# Substitutions in a nanobody against ribosomal protein bS6

The target is the bacterial small ribosomal subunit protein bS6.

Target sequence: MNKYEIMFIVKPDVEEDARNAIIENFKKVLTNTEGTVDNVNEWGLRDLAYEIKDYTKGYYVVLDTTTTPANIAEFERLSRINANMLRHLTLRRD

Starting nanobody, numbered sequentially rather than by an antibody scheme: QVQLVESGGGLVQVGGSLRLSCVVSGSKYSLIQIGWYRQAPGKRREMVADIMGYIYPKYAGSVKGRFTISRDNAKKTSYLQMNNVKPEDTGVYYCRLLQKGDYWGQGTQVTVSS

This is the structural model for those sequences.
């Protein structure tokens, strides 16, 4: 397993309950079979540095995770197809 | 705590090049989102370049093709390479780090002369 820092940005008009469900689902994906989510940092609603999909704001979440490349690939796949996501990125730590 | 210190500003001739640096101290996170802004006299501060991770560089239209943003996470440093500078590039350049907080440097003056 490897250590990763993940950031994703949720559309600002997503309600808190739906946003929490997104976060919990990603935690389940990142811990599938093995792995841990070591930290969840909700940075909250922030102005974007530039407009994304006609939004000027986004809800930022940063995860620290120790997990498998397979779990990372599934997280990225789900993030690409999630209509409530503005951006996501994964950075391997070491 | 978190501090950002810009350097590399100064006088540069039209068509010349300059590299700005922004050193970040006091942060335990990677430089996930770091950007460069500028403020010309009498104008509002505007985004020049922003990089989210290593994947999503974004540039203001007025600098696209001329400026390049980069970062070195090991050195906790961001660079703004300014090429083919124009008089409208004159201003104070600031780096910005978006992490748990929103942090700005003190600024570095760039003056483009003919």
């Amino acid at each position: 397993m490897n250590k990763y820092e993940i950031m994703f940005i949720v559309k600002p008009d997503v309600e808190e309950d739906a946003r929490n469900a997104i976060i919990e689902n990603f935690k389940k994906v990142l811990t599938n079979t093995e792995g841990t989510v070591d930290n969840v940092n909700e940075w909250g609603l922030r102005d974007l540095a530039y407009e994304i999909k006609d939004y000027t704001k986004g809800y930022y979440v940063v995860l620290d995770t120790t997990t498998t490349p397979a779990n990372i690939a599934e997280f990225e796949r789900l993030s690409r197809i999630n209509a409530n996501m503005l951006r996501h990125l994964t950075l391997r730590r070491d | 705590q978190v501090q950002l210190v810009e350097s590399g500003g100064g006088l540069v001739q039209v068509g010349g090049s300059l590299r700005l640096s922004c050193v970040v101290s006091g942060s335990k996170y990677s430089l996930i989102q770091i950007g460069w802004y500028r403020q010309a006299p009498g104008k509002r501060r505007e985004m020049v370049a922003d990089i989210m991770g290593y994947i999503y560089p974004k540039y203001a239209g007025s600098v696209k093709g001329r400026f390049t943003i980069s970062r070195d996470n090991a050195k906790k440093t961001s660079y703004l390479q300014m090429n083919n500078v124009k008089p409208e590039d004159t201003g104070v350049y600031y780096c910005r780090l978006l992490q748990k907080g929103d942090y700005w440097g003190q600024g570095t003056q760039v003056t483009v002369s003919s």

All structures, gains, losses and neutral effects here are computed, not measured.

## Mutant 1

What is the predicted consequence of the nanobody substitutions p.Gln33Phe and p.Gly53Ile for target engagement?

Prediction: Probably weaker engagement, so the starting design remains the baseline.

In the baseline, Gln33 of CDR1 hydrogen-bonds to target Tyr60, and Gly53 of CDR2 grazes target Leu89. The mutant cannot be placed reliably. Phenylalanine cannot form that bond, and isoleucine may crowd a tight spot, but either could be responsible.

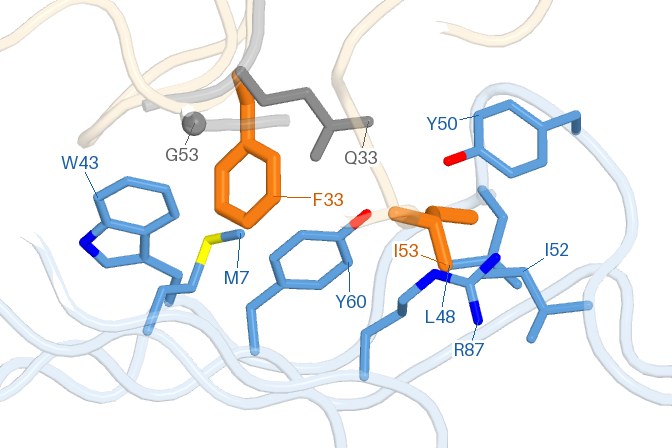
Substitutions p.Gln33Phe and p.Gly53Ile overlaid on the baseline pose, with old side chains gray, new ones orange, and target residues, including Met7, Tyr60 and Arg87, blue. These views use one predicted model apiece and draw its polar contacts as dashes; the description keeps to bonds found in a majority of the models.

## Mutant 2

Is the effect of p.Ser30Lys with p.Asp50Trp on predicted affinity positive, negative or null?

Prediction: Roughly null, and the baseline stays.

Lys30 in CDR1 rests against target Leu91, which serine only brushed. Trp50 in CDR2 meets target Ala49 and Tyr50, as aspartate did. Elsewhere, the binder gains packing against target Met7, Ile52 and Leu91, but its Leu98 leaves target Arg46 and Tyr60. Gains and losses may cancel.

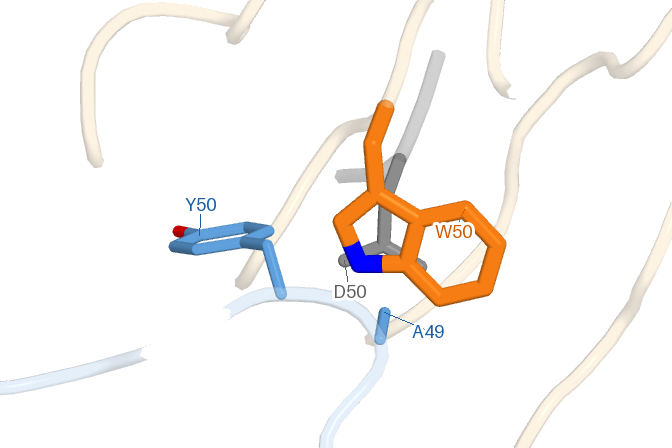
Substitution p.Asp50Trp with target Ala49 and Tyr50.

## Mutant 3

Is the p.Ile32Leu mutant expected to be a stronger binder than the baseline?

Prediction: No, weaker, and it is set aside.

Ile32 in CDR1 sits against Glu5, Met7, Val62 and Leu89 on the target's strands. Leucine is similarly hydrophobic but branches farther from the backbone. Shape may therefore matter in this version of the loop, though no dependable model of the mutant shows how.

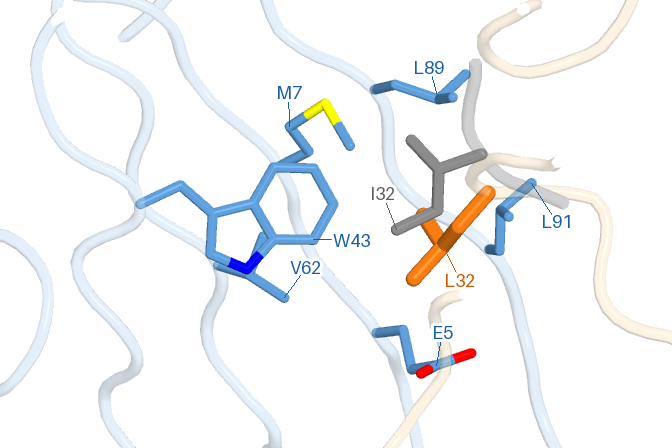
Substitution p.Ile32Leu with target Glu5, Met7, Val62 and Leu89.

## Mutant 4

Claim: the mutant with p.Leu98Phe and p.Lys100Asn is predicted to bind about as well as the baseline. True or false?

Prediction: False; it is modelled to bind worse and is dropped.

In the baseline's CDR3, Leu98 touches target Arg46 and Tyr60, while Lys100 lies against target Trp43 and hydrogen-bonds through its backbone to Arg46. The mutant's placement is uncertain. Shorter asparagine may cover the tryptophan poorly, or phenylalanine may fit badly.

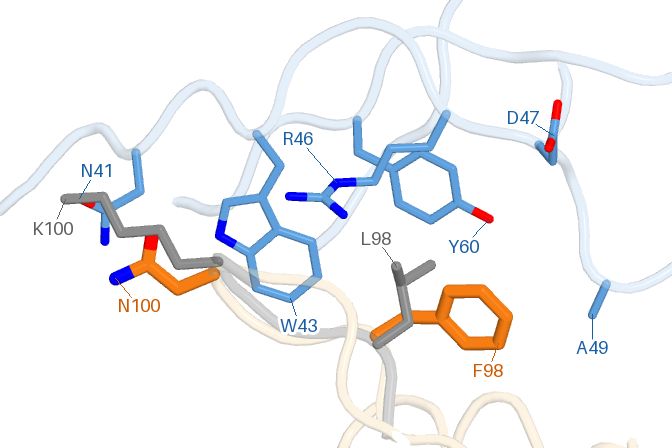
Substitutions p.Leu98Phe and p.Lys100Asn with target Trp43, Arg46 and Tyr60.

## Mutant 5

Do p.Tyr29Phe and p.Asp102Asn reduce the binder's predicted hold on the target?

Prediction: Yes, the hold is reduced, and the baseline stands.

Tyr29 in CDR1 hydrogen-bonds to target Asn41, and Asp102 in CDR3 skims target Arg46. The pair removes a hydroxyl and a negative charge near that arginine. Either loss could matter, and no trustworthy structure emerges to distinguish them.

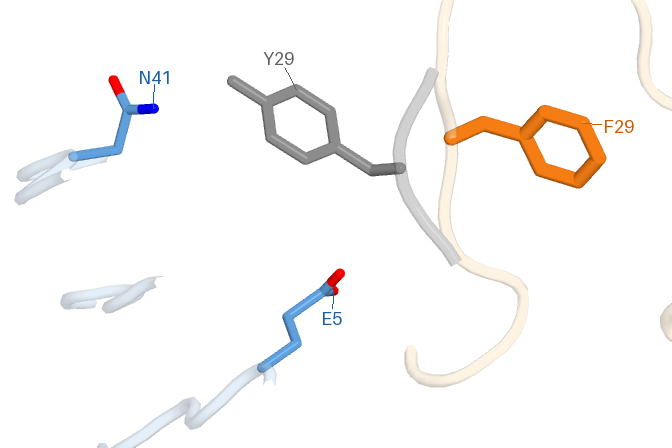
Substitution p.Tyr29Phe overlaid on the baseline pose, with target Glu5 and Asn41.

## Mutant 6

What does p.Ser30Thr do to predicted target engagement?

Prediction: Probably much stronger engagement. This mutant becomes the baseline.

Binder Ser30 only just reaches target Glu5 and Leu91. Thr30 hydrogen-bonds to Glu5 through both backbone and side chain, and packs against Leu91. Its extra methyl group plausibly supplies hydrophobic contact while orienting the hydroxyl toward the carboxylate. This apparently outweighs losing the bond from binder Gln33 to target Tyr60 and the contact of binder Leu98 with target Arg46.

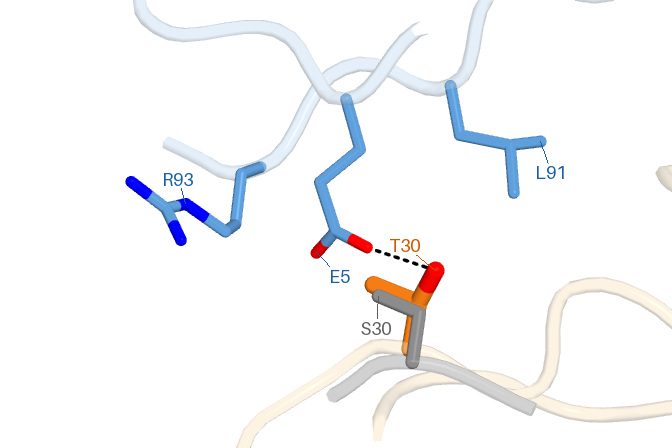
Substitution p.Ser30Thr with target Glu5, Leu91 and Arg93.

## Mutant 7

Is the effect of p.Lys58His with p.Lys100Gly on computed affinity positive, negative or null?

Prediction: Strongly negative, so neither is kept.

Baseline Lys58 in CDR2 leans on target Tyr50, and binder Lys100 on target Trp43. Lysine's long, positively tipped chain suits aromatic faces, so both substitutions could cost packing. The mutant has no well-defined placement.

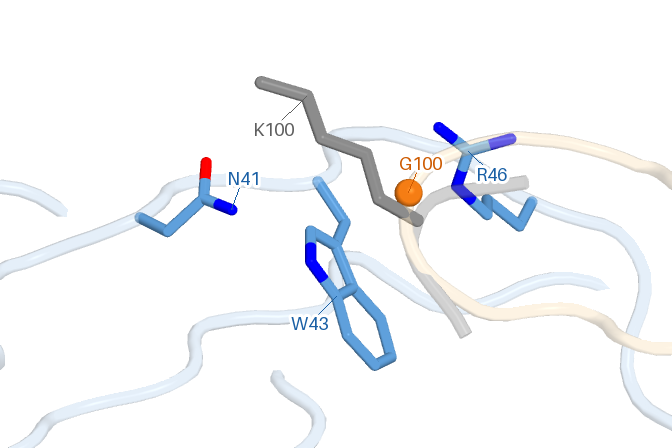
Substitution p.Lys100Gly with target Asn41, Trp43 and Arg46.

## Mutant 8

Is p.Lys100Gly alone predicted to give a stronger binder than the baseline?

Prediction: No, a far weaker one. The baseline is unchanged.

This substitution suffices for a large loss, and again the complex is uncertain. Glycine could still offer a backbone bond to target Arg46, but has no side chain to lay against target Trp43. That missing contact, or a floppier CDR3, is a likely cause.

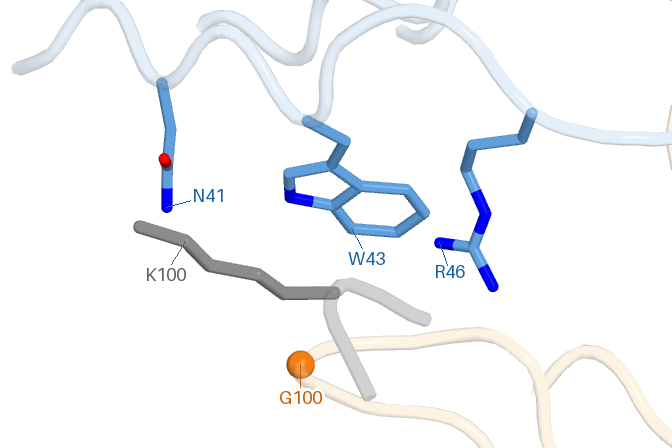
Substitution p.Lys100Gly overlaid on the baseline pose, with target Asn41, Trp43 and Arg46.

## Mutant 9

Claim: p.Thr30Ser with p.Gln99Tyr leaves predicted binding about equal to the baseline's. True or false?

Prediction: False; expected binding is far worse, and the pair is discarded.

No reliable pose results. Restoring serine presumably undoes binder Thr30's contacts with target Glu5 and Leu91. However, Gln99 in CDR3, which touches target Trp43 and bonds through its backbone to target Arg46, changes too, so the reversion is not isolated.

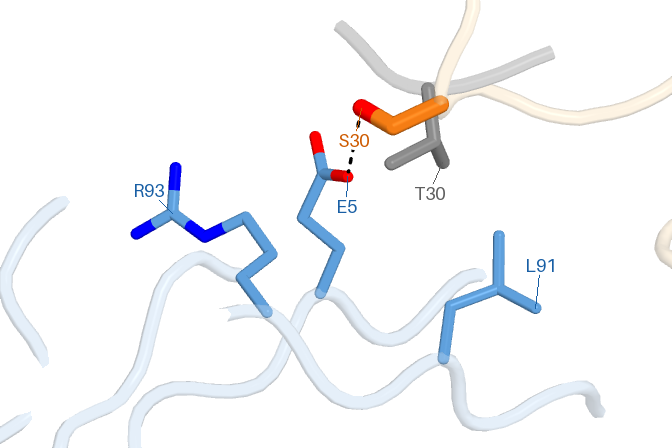
Substitution p.Thr30Ser with target Glu5, Leu91 and Arg93.

## Mutant 10

Do p.Ile32Leu and p.Lys100Gly loosen the modelled hold on the target?

Prediction: Yes, greatly, and the baseline remains.

Baseline Ile32 contacts target Met7, Trp43 and Val62, and binder Lys100 also covers Trp43. The new contacts cannot be established. Since p.Lys100Gly alone causes a large predicted loss, this result says little about leucine.

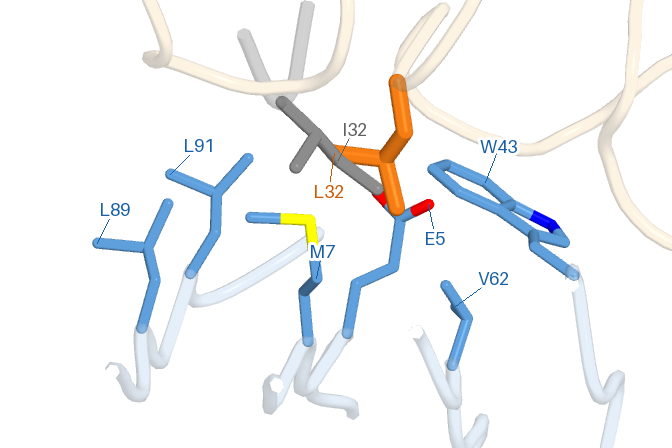
Substitution p.Ile32Leu with target Met7, Trp43 and Val62.

## Mutant 11

What consequence for target engagement is expected from p.Pro57Ile with p.Gln99Tyr?

Prediction: Probably stronger engagement. Both enter the baseline.

Position 57 in CDR2 makes no lasting target contact before or after, and binder Tyr99 only brushes target Trp43, where glutamine packed. Elsewhere, binder Thr30 gains contact with target Arg93, and binder Leu98 with Trp43. The substituted residues' own contacts do not explain the gain, which may come from the loops settling differently.

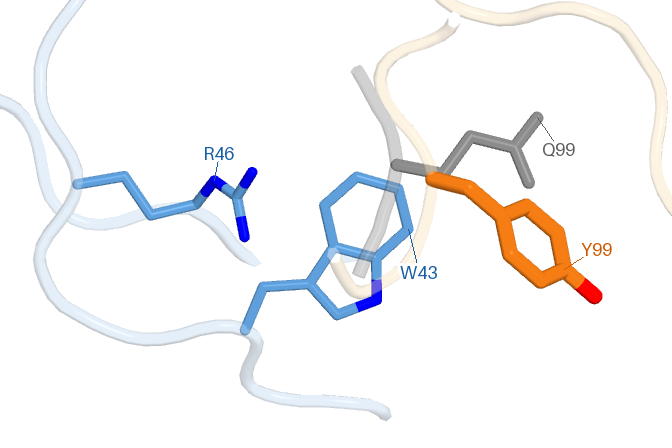
Substitution p.Gln99Tyr with target Trp43 and Arg46.

## Mutant 12

Is the effect of p.Tyr29Phe with p.Ile32Leu on predicted affinity positive, negative or null?

Prediction: Positive, and both are carried forward.

Binder Tyr29 lies against target Glu5 and Arg93, whereas Phe29 scarcely touches Glu5. Binder Leu32 keeps isoleucine's contacts with target Met7 and Val62, gives up Leu89, and reaches Glu5, Trp43 and Leu91. This broader packing may help. Yet leucine alone fared worse in the starting design, so any benefit seems to depend on Phe29 or the substitutions already adopted.

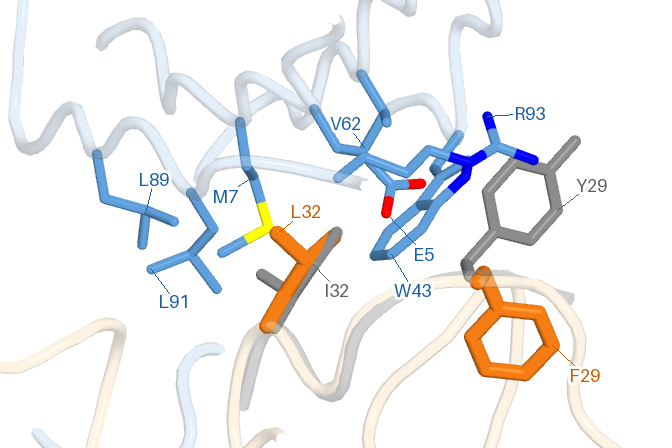
Substitutions p.Tyr29Phe and p.Ile32Leu with target Glu5, Met7, Trp43, Val62 and Leu91.

## Mutant 13

Is the mutant with p.Leu32Phe and p.Lys100Gly a stronger predicted binder than the baseline?

Prediction: No, weaker, so it is not adopted.

Binder Phe32 picks up target Ile6 and Leu89 but leaves Trp43 and Val62. Binder Gly100 retains the backbone bond to target Arg46 while also losing Trp43. Uncovering that tryptophan from both positions is a plausible cause.

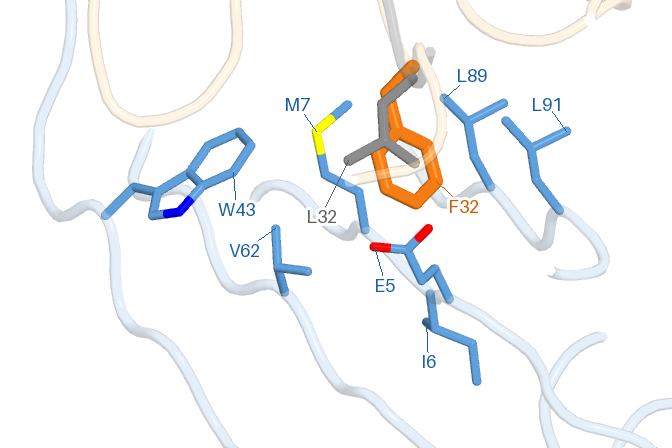
Substitution p.Leu32Phe with target Ile6, Met7, Trp43, Val62 and Leu89.

## Mutant 14

Claim: the p.Leu31Pro mutant and the baseline are expected to bind about equally. True or false?

Prediction: False; computed binding is worse, and leucine stays.

Either residue at this CDR1 position merely grazes target Leu91. Neighbouring Thr30, however, loses its side-chain hydrogen bond and packing with target Glu5. Proline restricts the backbone and probably shifts the threonine out of place.

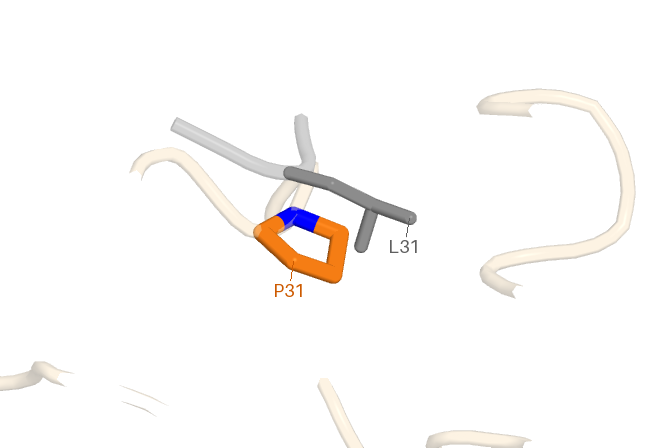
Substitution p.Leu31Pro, with no target residue near enough to be drawn.

## Mutant 15

Do p.Thr30His and p.Met52Tyr reduce the binder's expected hold?

Prediction: Yes, sharply. Neither is retained.

Baseline Thr30 bonds to target Glu5, while Met52 in CDR2 nestles among target Met7, Ile9, Arg87 and Leu89. Rigid rings may fit poorly where a small hydroxyl-bearing residue and a flexible chain sat. The mutant lacks a credible pose, and the two effects cannot be separated.

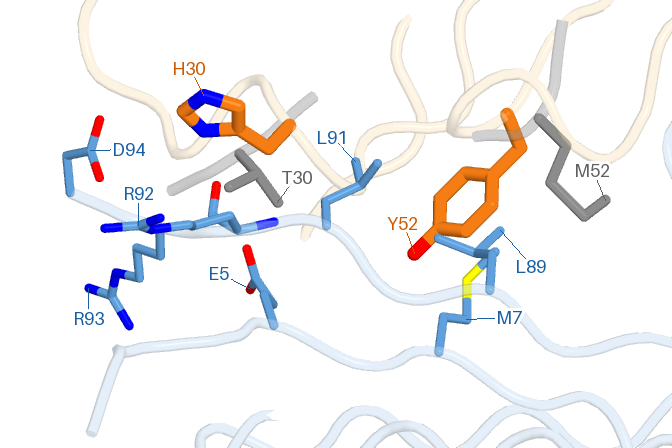
Substitutions p.Thr30His and p.Met52Tyr overlaid on the baseline pose, with target Glu5, Met7, Leu89 and Leu91.

## Mutant 16

How are p.Lys28Arg and p.Tyr56Ala predicted to affect target engagement?

Prediction: Probably much weaker engagement, so the baseline holds.

Tyr56 in CDR2 lies along target Arg87 and hydrogen-bonds to the backbone of target His88. Alanine loses the bond and only skims target Tyr50 and Arg87. Among other shifts, binder Leu32 leaves target Met7 and Val62. Position 28 in CDR1 gives up just a faint contact with target Arg93, making the tyrosine's removal the likelier, though unproven, cause.

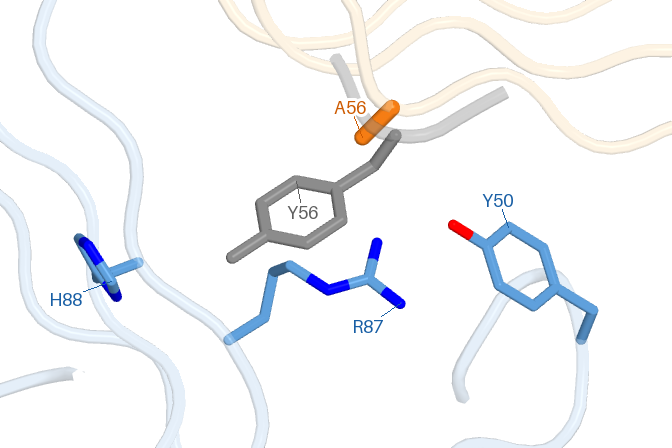
Substitution p.Tyr56Ala with target Tyr50, Arg87 and His88.

## Mutant 17

Is the effect of p.Leu32Arg with p.Leu98Phe on modelled affinity positive, negative or null?

Prediction: Negative, and both are left behind.

Binder Arg32 forms a salt bridge with target Glu5 but loses Val62. Binder Phe98 trades target Trp43 and Tyr60 for Ala49. In CDR2, Tyr54 parts from target Leu91 and Tyr56 loses its bond to target His88. The salt bridge apparently cannot repay these losses, perhaps because it brings charge into a largely hydrophobic patch.

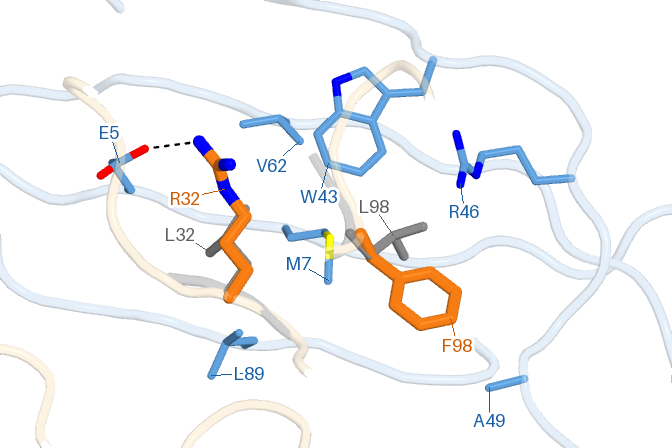
Substitutions p.Leu32Arg and p.Leu98Phe with target Glu5, Trp43, Ala49 and Val62.

## Mutant 18

Do p.Leu32Ile and p.Tyr99Trp make a stronger predicted binder than the baseline?

Prediction: No, a weaker one. The baseline is kept.

In the current baseline, Tyr99 packs against target Trp43 and hydrogen-bonds to target Glu5. Tryptophan preserves only the packing. Binder Ile32 meanwhile exchanges target Leu91 for Leu89. The missing hydroxyl is a reasonable suspect, but the altered packing could contribute.

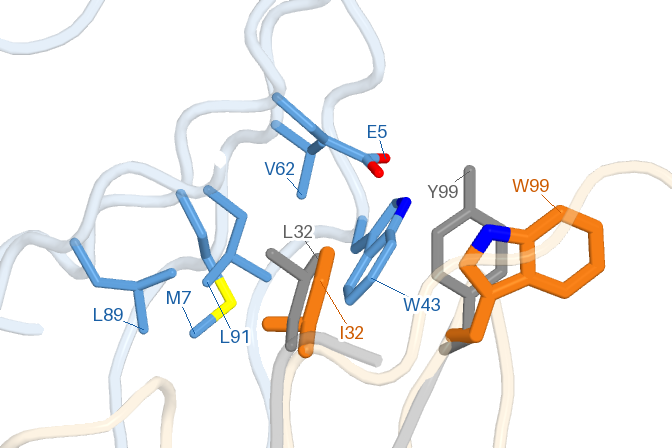
Substitutions p.Leu32Ile and p.Tyr99Trp with target Glu5, Trp43, Leu89 and Leu91.

## Mutant 19

Claim: p.Lys58Tyr with p.Gly101Glu leaves predicted binding about unchanged. True or false?

Prediction: False; the mutant is modelled to bind better and becomes the baseline.

Binder Tyr58 meets target Tyr50 as lysine did, possibly with better ring-to-ring packing. Glu101 in CDR3 has no persistent contact, where glycine brushed target Arg46. Framework Met47 gains target Ala49 and binder Tyr99 adds a backbone bond to Arg46, while binder Leu98 leaves target Trp43 and Tyr60. Neither substitution can be credited alone.

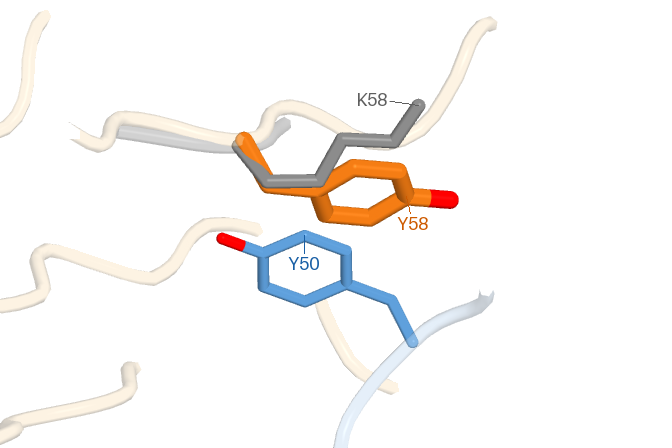
Substitution p.Lys58Tyr with target Tyr50.

## Which design is best overall?

Mutant 19 has a confidently modelled interface and is predicted to bind far better than the starting nanobody. It carries p.Tyr29Phe, p.Ser30Thr, p.Ile32Leu, p.Pro57Ile, p.Lys58Tyr, p.Gln99Tyr and p.Gly101Glu.

Final sequence: QVQLVESGGGLVQVGGSLRLSCVVSGSKFTLLQIGWYRQAPGKRREMVADIMGYIYIYYAGSVKGRFTISRDNAKKTSYLQMNNVKPEDTGVYYCRLLYKEDYWGQGTQVTVSS

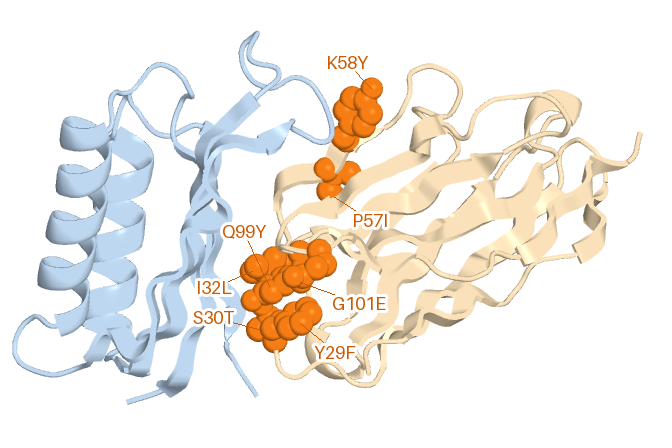
The final complex, with the target pale blue, the binder pale orange, and side chains that differ from the start as orange spheres.

## What does bS6 want from a binder?

The predictions most clearly favor threonine at binder position 30, hydrogen-bonded to target Glu5 and packed against Leu91 and Arg93. At binder position 32, they favor a medium-sized aliphatic side chain over target Met7, Trp43 and Val62, with the choice of leucine or isoleucine depending on the surrounding sequence.

In CDR2, the favored design places flexible Met52 against target Met7, Ile9 and Leu89. Its Tyr54 covers target Leu91, its Tyr56 meets target Arg87 and the His88 backbone, and its Tyr58 joins binder Met47 and Asp50 around target Tyr50. In CDR3, Tyr99 and Lys100 cover target Trp43 and offer backbone bonds to target Arg46, with Tyr99 also bonding to target Glu5.

The predictions argue against glycine at binder position 100 and proline at 31. Less certainly, because they come only in pairs, they disfavor phenylalanine or arginine at 32, histidine at 30, tyrosine at 52, alanine at 56, phenylalanine at 98 and tryptophan at 99.